Changing a minibinder against 7,8-dihydroneopterin aldolase

The starting design was a helical minibinder of 76 residues, modelled with its first and third helices against bacterial 7,8-dihydroneopterin aldolase, an enzyme of folate synthesis. The structures and binding changes described here were computational predictions, not experimental observations.

Target sequence: MTRKPIDKILLKNMIFYAHHGYYEAERELGQKFEVDIQVECNLQSAASSDDLKQTIDYQGIYKIAKNTFENYKFKLIETVAEKTASKILKLTGINNVLIRVRKPHVPLNGLLDFVEIEIYRERK

Starting binder sequence: QKKKKKKKKRRKVKRIKKLMRDLVNGKLTLEELKEILKELKELAESEPFNEVEKEIIREAIEWAKAKIKEAERREQ

Computed backbone of the complex, before any changes:
Amino acid sequence: MTRKPIDKILLKNMIFYAHHGYYEAERELGQKFEVDIQVECNLQSAASSDDLKQTIDYQGIYKIAKNTFENYKFKLIETVAEKTASKILKLTGINNVLIRVRKPHVPLNGLLDFVEIEIYRERK
Amino acid sequence: QKKKKKKKKRRKVKRIKKLMRDLVNGKLTLEELKEILKELKELAESEPFNEVEKEIIREAIEWAKAKIKEAERREQ
Repeated sequence: MTRKPIDKILLKNMIFYAHHGYYEAERELGQKFEVDIQVECNLQSAASSDDLKQTIDYQGIYKIAKNTFENYKFKLIETVAEKTASKILKLTGINNVLIRVRKPHVPLNGLLDFVEIEIYRERK
Repeated sequence: QKKKKKKKKRRKVKRIKKLMRDLVNGKLTLEELKEILKELKELAESEPFNEVEKEIIREAIEWAKAKIKEAERREQ
């Protein structure tokens, strides 16, 4: 029941130029996407040993996200988020991932700064 | 005639995409940012883009303006 805090690594506000969207214009012209990725981990082991082999490969997380966002064209931002999560979960030592995707473009007369989706996935 | 019109728009789209990519990925001087903003505005008016296309280009213009403001603040 009671839950103690879990260490995490957050890659906050990664910016990608990518071509996802329901409208053809979005897939043709592309837009800015803002992405957060968070994984739960145990940072104490790496910190105690000062050992790079004990820490999470956050450069690997970034490379997966960049490659996935920039090399695919999906209609739904949920789809690119799902694919990114699936690839990240294949990395050693990563058993869960939270991904937020922000798309600043809001069609037609919006009083809205962006649409953000958030997904959480576990390895299984 | 239609083929020429499509080719002209495609070249403008290709240019807009390059400018947007530079805004996202480039390390740009204030001067370069101002030139990107000017060119985006000119391209936006040079072609009868549909409403979704216009909104995307408008957002790129707003991002260029934001980067210019940030760069100007750092010089002060």

On the binder's first helix, Val13 and Lys17 lay against target Glu28 and Leu29, while Met20, Arg21 and Val24 gathered around the target strand carrying Tyr17. On the third, Val52, Glu53 and Ile56 met the target's surface from Tyr23 to Gln31, Glu59 touched target Pro104, and Trp63 rested on target Ile15 and Lys32. Each round changed the working design, meaning the best one so far.

In terms of predicted binding, Glu55→Asp was neither a gain nor a loss against the starting design. The glutamate had only grazed target Val106 and Pro107, and the shorter aspartate settled against Val106. Trading one acid for another beside these nonpolar residues apparently mattered little, and the change was not kept.

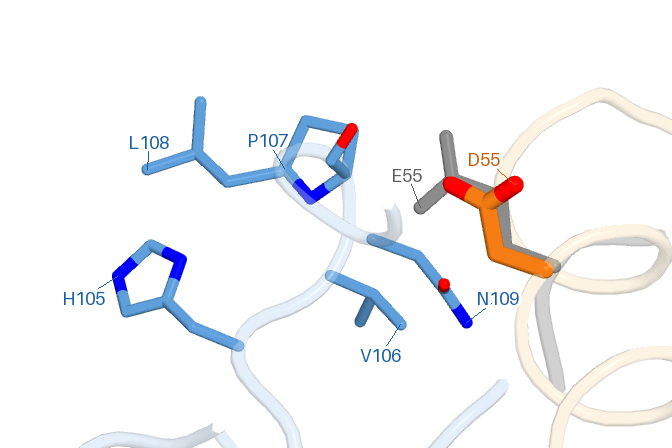
Glu55→Asp beside target residues His105 to Asn109, with the old side chain gray, the new one orange and the target's residues blue. Here and below, any dashes link polar atoms that lie close in one sampled model; the text goes by what most predictions agree on, which may be fewer bonds.

The next round tried Val24→Phe/Val52→Ser/Glu55→Asp, and the prediction was sharply reduced binding. Val24 had fitted against target Ile15, Phe16 and Tyr17, whereas the bulkier phenylalanine met Tyr17 and Lys32. Serine at 52 largely let go of target Tyr23 and Ala25, and Asp55 touched target His105. Since the aspartate had been harmless alone, the loss of one or both valines was the likelier cause.

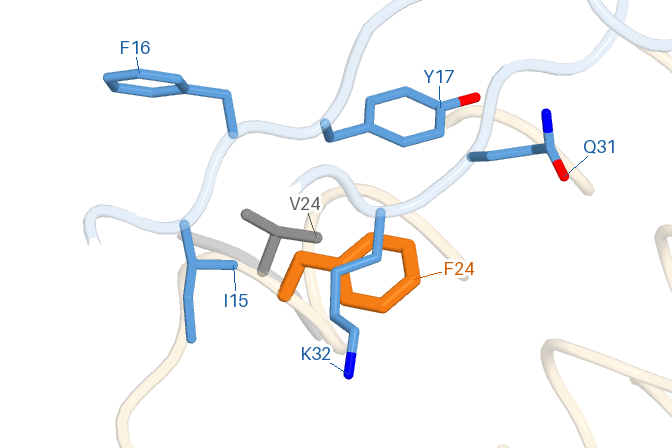
Val24→Phe with target Ile15, Phe16, Tyr17, Gln31 and Lys32.

Glu51→Lys was likely neutral for binding, according to the model. Neither side chain made lasting contact with the target, which probably explains why even a reversal of charge went unnoticed. The starting design remained the working design.

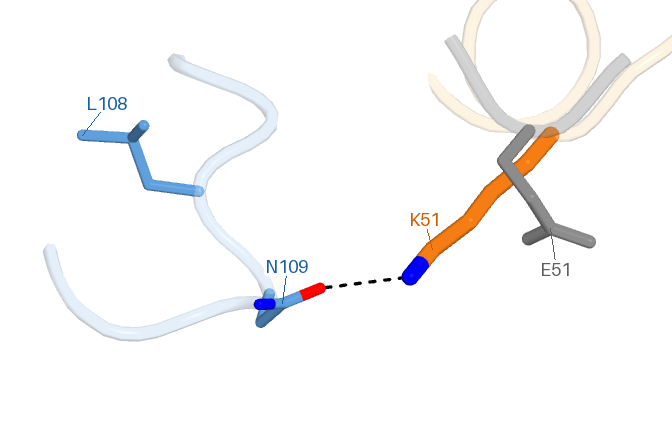
Glu51→Lys with target Leu108 and Asn109.

The Glu59→Gly variant was predicted to be a stronger binder. The glutamate had leaned on target Pro104, while glycine, which has no side chain, only brushed target His105. No new contact accounted for the gain, though removing a bulky, charged group may have let the helix sit more comfortably by this loop. Gly59 entered the working design.

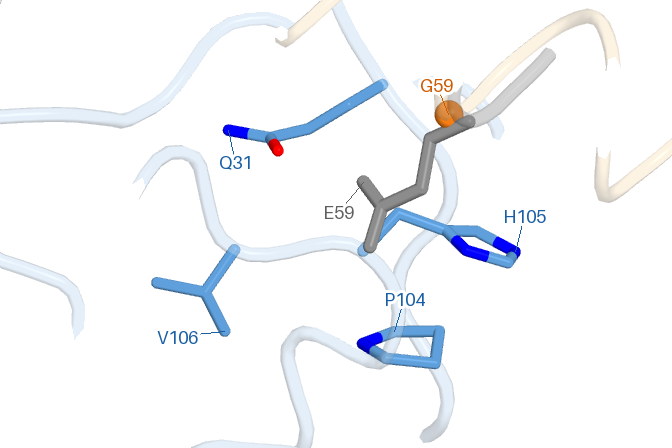
Glu59→Gly with target Gln31, Pro104, His105 and Val106.

When Val13→Thr/Met20→Arg/Glu53→Trp was evaluated, it hurt predicted binding. The binder shifted, and both Thr13 and Trp53 lost their predecessors' contact with target Leu29. Arg20 left target Tyr17 and Gln31 for His19 and Glu28, hydrogen-bonding to the backbone of target Arg27 but nearing the like charge of target Lys73. Binder Lys17 also lost its hydrogen bond and salt bridge to target Glu28. No single change could be blamed, and the set was dropped.

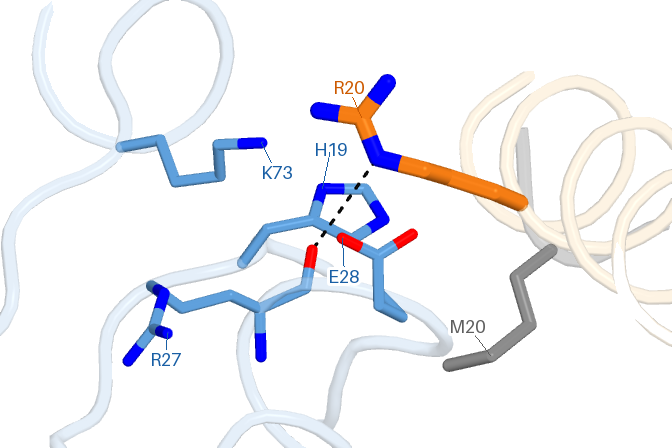
Met20→Arg with target His19, Arg27, Glu28 and Lys73, the old binder overlaid on the new pose.

For computed binding, Asn25→Glu/Glu55→Leu/Ile56→Val came out level with the working design. Position 25 stayed clear of the target, and leucine at 55 touched target Pro107 as the glutamate had. Valine at 56 preserved the isoleucine's contacts with target Ala25, Glu26 and Leu29 and also met Pro107. A smaller branched side chain thus seemed tolerable there, although opposing effects could have cancelled. None of the changes was kept.

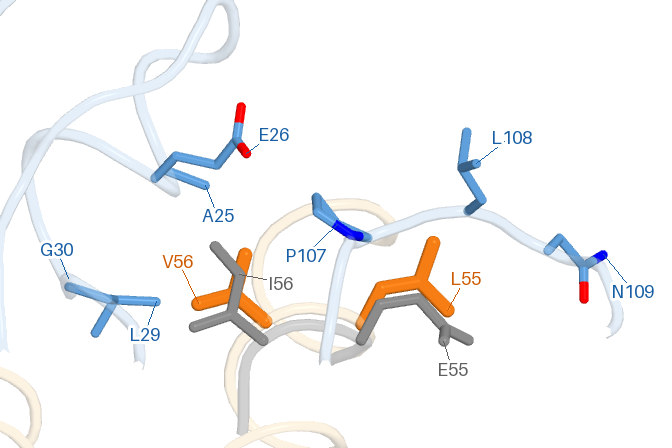
Ile56→Val and Glu55→Leu with target Ala25, Glu26, Leu29 and Pro107 to Asn109.

Next came Gly26→Glu, which was predicted to do essentially nothing to binding. This binder loop position had no stable contact with the target in either form. Binder Ile56 picked up a contact with target Pro107, to no evident benefit, and the glycine stayed.

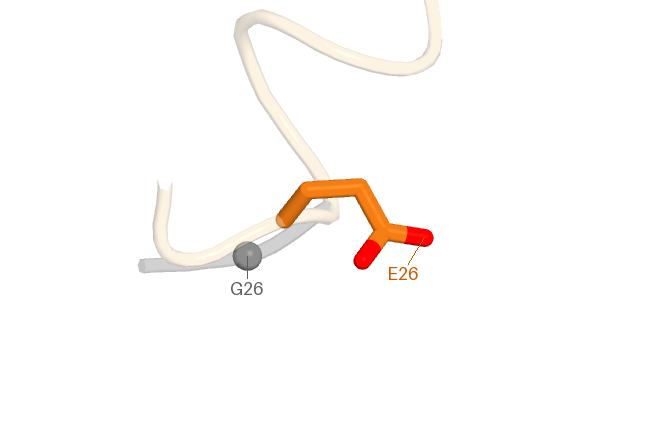
Gly26→Glu, with no target residue near enough to be drawn.

Relative to the working design, Arg21→Tyr/Val24→Arg/Trp63→Ile was expected to be highly detrimental to binding. Tyr21 lost the arginine's contact with target Tyr17, Arg24 met that tyrosine instead of target Ile15, and Ile63 kept the tyrosine but no longer reached target Lys32. The binder moved, and its Val13 and Lys17 came away from target Leu29. Adding a charge at a nonpolar site and removing a broad ring were both plausible causes. The set was discarded.

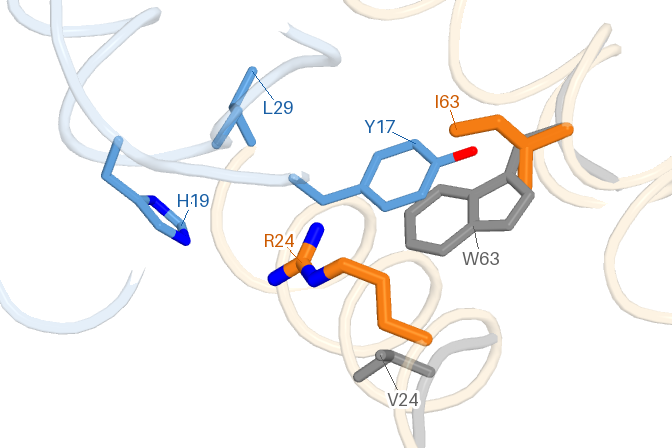
Trp63→Ile and Val24→Arg with target Tyr17, His19 and Leu29, the old binder overlaid on the new pose.

As a variant of the working design, Trp63→Phe was a much weaker binder in the model. Tryptophan had spanned target Tyr17 and Lys32, whereas phenylalanine touched Ile15 and Lys32 and lost the tyrosine. This change was made alone, so it showed that an aromatic ring as such was not enough. The broader indole of tryptophan, which was retained, probably covered this patch better.

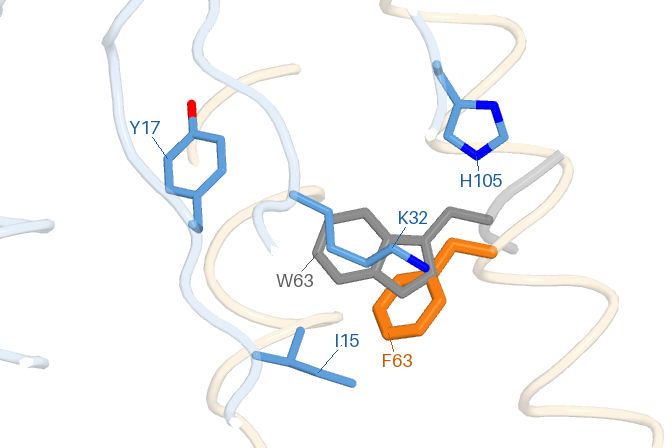
Trp63→Phe with target Ile15, Tyr17, Lys32 and His105.

Binding was evaluated for Glu55→Leu/Glu62→Met/Ala66→Glu, and the prediction was that it helped. Leu55 extended the glutamate's contact with target Pro107 to Leu108 and Asn109, offering a nonpolar side chain to a largely nonpolar stretch. Met62 lay against target His105, which Glu62 had only skimmed. Where Ala66 had made no lasting contact, Glu66 formed a salt bridge with target Lys32 and a hydrogen bond to His105. The credit could not be divided, particularly as Leu55 had appeared earlier in a neutral set. All three joined Gly59 in the working design.

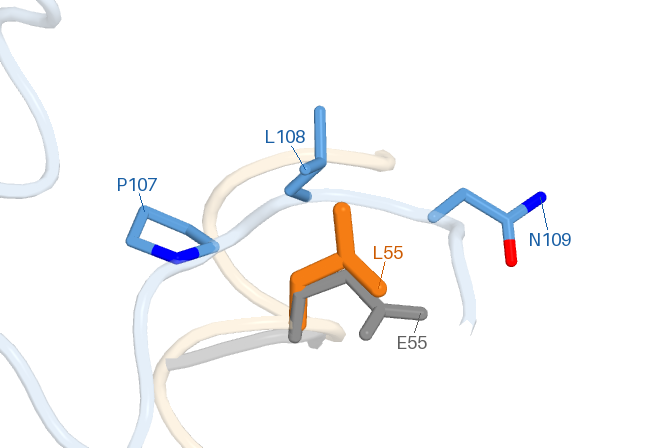
Glu55→Leu with target Pro107, Leu108 and Asn109.

In terms of predicted binding, Lys17→Phe was a step backward. The lysine had lain along target Glu28 and Leu29, making a salt bridge and a backbone hydrogen bond with the glutamate, though it sat near the like charge of target Lys73. Phenylalanine could form neither bond and turned toward target Tyr17 and His19, while binder Val24 lost target Ile15 and Phe16. The ring's new contacts seemed a poor exchange, and the lysine stayed.

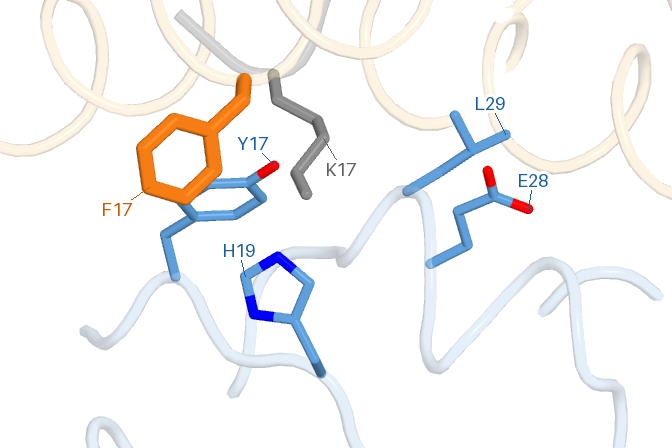
Lys17→Phe with target Tyr17, His19, Glu28 and Leu29.

Lys17→Arg/Ile56→Val/Trp63→Phe followed, and the model called it a reduction in binding. Arginine kept the positive charge, yet it too left target Glu28 and Leu29 for Tyr17 and His19. Val56 held the isoleucine's contacts, and Phe63 kept target Lys32 but lost Tyr17. Because Phe63 had been costly alone, this round could not show that arginine was itself harmful. The set was rejected.

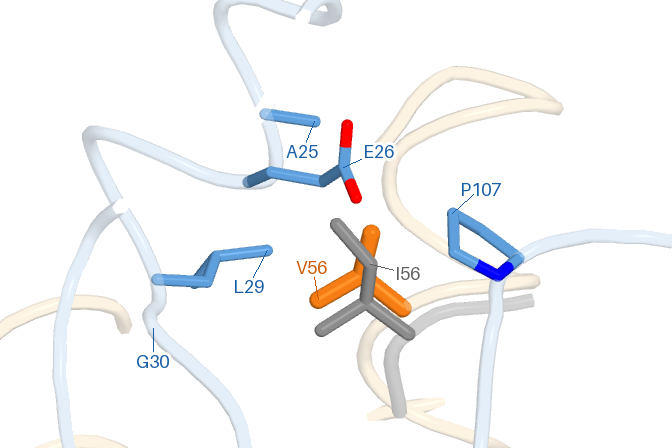
Ile56→Val with target Ala25, Glu26, Leu29, Gly30 and Pro107.

Ile16→Glu/Leu55→Arg/Met62→Thr was likely detrimental to binding, by the model's estimate. Glu16 brought an acid against the nonpolar target Leu29, which the isoleucine had scarcely reached. Arg55 retained target Pro107 but gave up Leu108 and Asn109, while Thr62 still met target His105. Binder Lys17 also lost its backbone hydrogen bond and close fit at target Glu28. The result was consistent with a preference for nonpolar side chains at these positions, without singling one out, and nothing was kept.

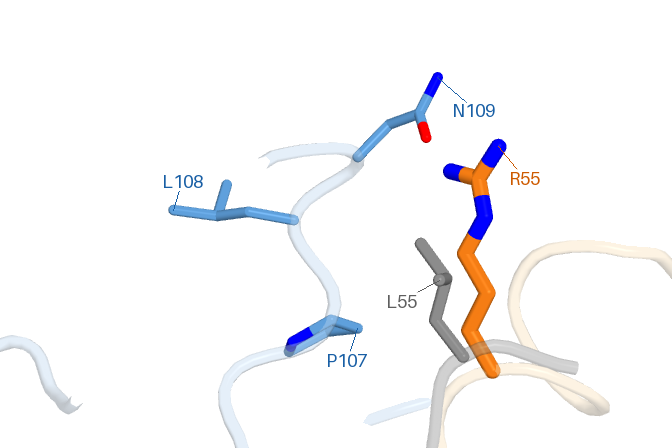
Leu55→Arg with target Pro107, Leu108 and Asn109.

The Val13→Ala variant was predicted to bind about as well as the working design. Alanine made only glancing contact with target Glu28 and Leu29, where valine had fitted closely. Binder Lys17 lost its backbone hydrogen bond and packing at Glu28, but also moved away from target Lys73. Either those contacts were worth little or reduced repulsion offset their loss. Val13 was retained.

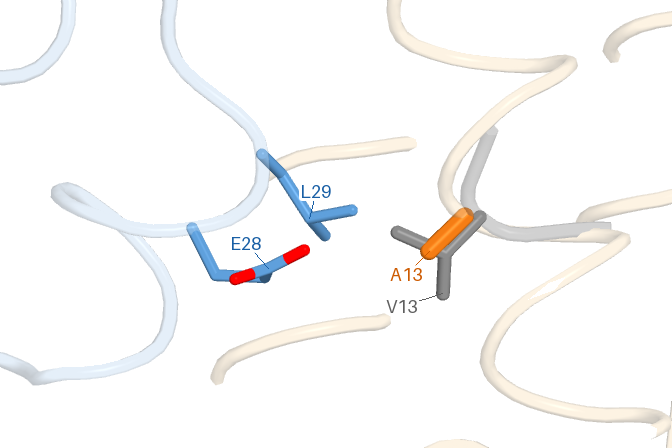
Val13→Ala with target Glu28 and Leu29.

On evaluation, Lys17→Glu/Ile56→Val/Trp63→Phe hurt predicted binding badly. Glu17 rested on target Tyr17, having lost the lysine's interactions with target Glu28, whose charge it now shared. Val56 again preserved its contacts, and Phe63 again lacked the tyrosine. The drop exceeded that of the matching arginine variant, suggesting that position 17 preferred a positive charge to a negative one, though Phe63 alone had also caused a large loss. The working design stood.

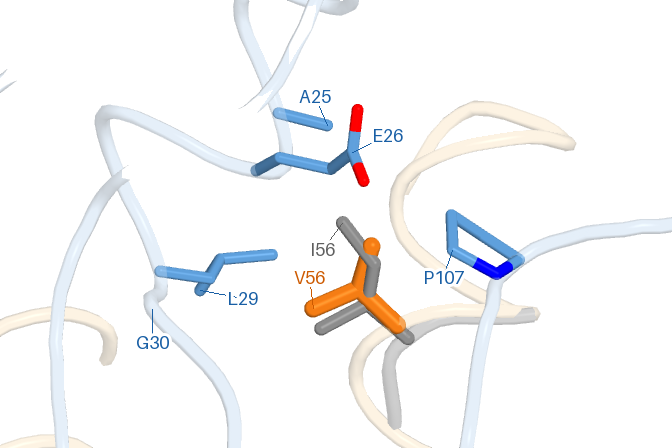
Ile56→Val with target Ala25, Glu26, Leu29, Gly30 and Pro107.

Met20→Ile was a step down in computed binding. Methionine had stretched across target Tyr17, Leu29 and Gly30, whereas isoleucine reached only the tyrosine. Binder Val24 also lost its hold on the target strand, and new contacts from binder Gly59 and Trp63 to target His105 did not compensate. Both side chains are nonpolar, so methionine's length and flexibility probably made the difference, and it stayed.

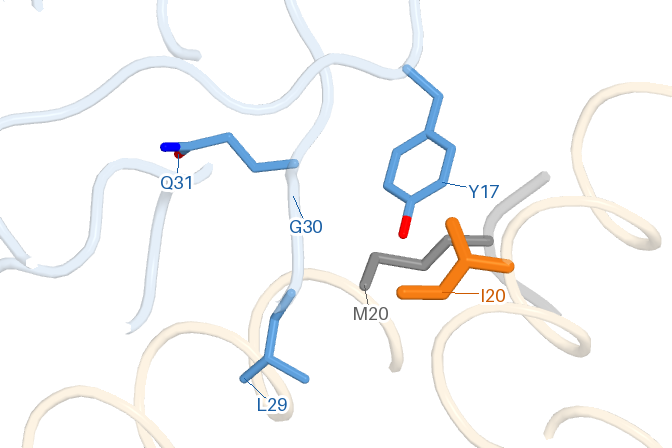
Met20→Ile with target Tyr17, Leu29, Gly30 and Gln31.

The model next assessed Glu53→Asp/Arg58→Val/Glu66→Ile and predicted greatly reduced binding. It could not place this variant reliably, so the new contacts were unknown. Previously, Glu53 had touched target Leu29, Arg58 had stood clear of the target, and Glu66 had bonded to target Lys32 and His105. Isoleucine could not make those polar bonds, which was a plausible but unisolated explanation. The set was dropped.

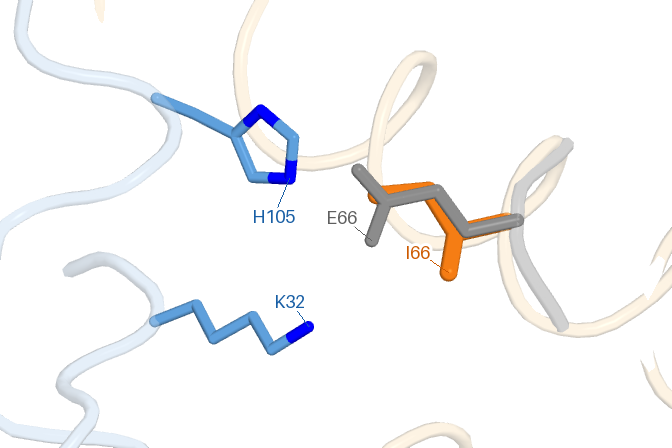
Glu66→Ile with target Lys32 and His105, the variant overlaid on the earlier design's pose.

Compared with the working design, Val13→Ile/Arg21→Phe/Val24→Met was expected to be unfavorable for binding. Ile13 still met target Glu28 and Leu29, and Met24 still met target Ile15, Phe16 and Tyr17, but Phe21 mostly lost the arginine's contact with that tyrosine. The contacts explained little beyond this, although every set that enlarged position 24 had fared poorly. These changes were not kept.

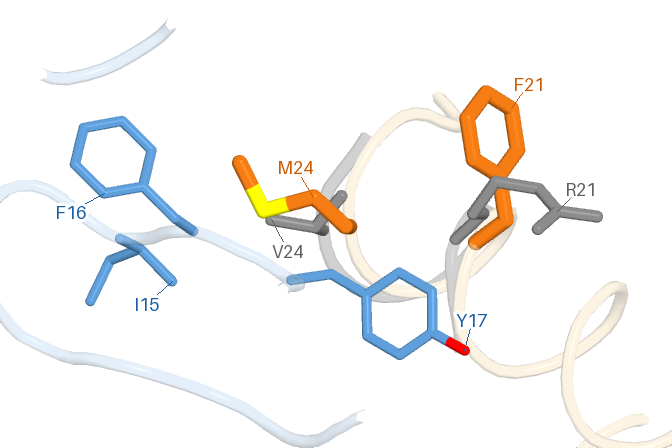
Val24→Met and Arg21→Phe with target Ile15, Phe16 and Tyr17.

The Lys3→Glu/Ile56→Val/Trp63→Phe variant was modelled as a far weaker binder. Position 3 was away from the target in both forms, and Val56 matched the isoleucine's contacts. Phe63 once more lost target Tyr17, while binder Lys17 slipped off target Glu28 and Leu29 and binder Leu55 off target Leu108. Given its effect alone, Phe63 was the likeliest cause, and the set was discarded.

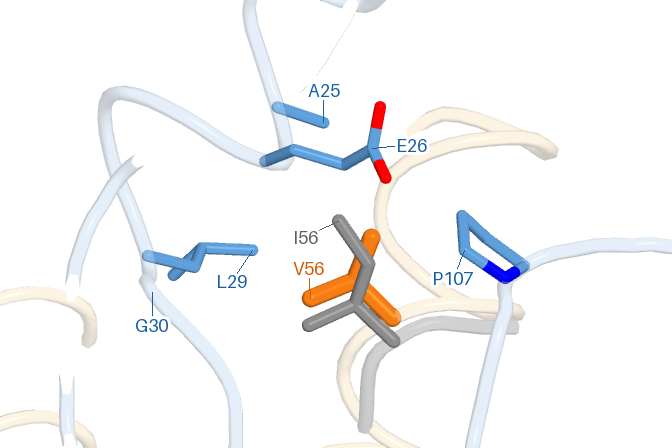
Ile56→Val with target Ala25, Glu26, Leu29, Gly30 and Pro107.

The best design overall therefore carried Glu55→Leu/Glu59→Gly/Glu62→Met/Ala66→Glu. It was predicted to bind better than the start, with a confidently modelled interface.

Final binder sequence: QKKKKKKKKRRKVKRIKKLMRDLVNGKLTLEELKEILKELKELAESEPFNEVEKLIIRGAIMWAKEKIKEAERREQ

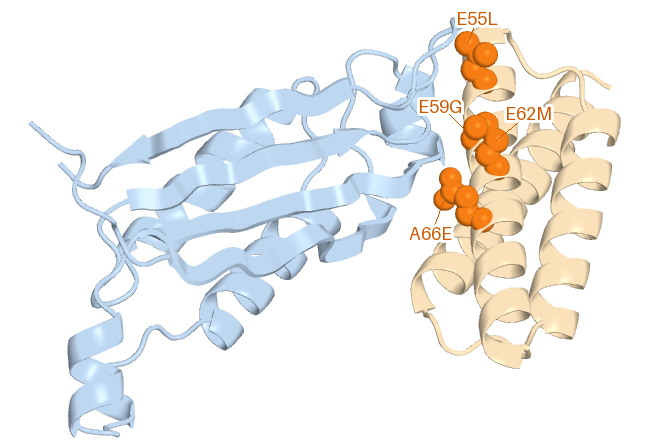
The final complex, with the target pale blue, the binder pale orange and the side chains that differ from the start as orange spheres.

The predictions favored a binder that covered target Tyr17 and Leu29 with well-fitted side chains. The clearest evidence, from single changes, was for the broad ring of Trp63 across target Tyr17 and Lys32, the long, flexible Met20 between target Tyr17 and Leu29, and Lys17 beside target Glu28. Evidence from combined changes also favored small nonpolar residues at binder positions 24 and 52, and keeping Arg21 against target Tyr17. Binder position 56 appeared to accept isoleucine or valine, and position 13 tolerated alanine.

Along the target loop from Pro104 to Asn109, the predictions favored glycine over glutamate at binder position 59. They also favored, as a group, nonpolar Leu55 and Met62 with an acidic Glu66 reaching target Lys32 and His105. The changes to avoid were a smaller ring at 63, branching at 20, an aromatic ring or probably an acid at 17, and probably extra bulk at 24. Adding or reversing charge at binder positions 26 and 51, which had no lasting contact with the target, brought no predicted gain.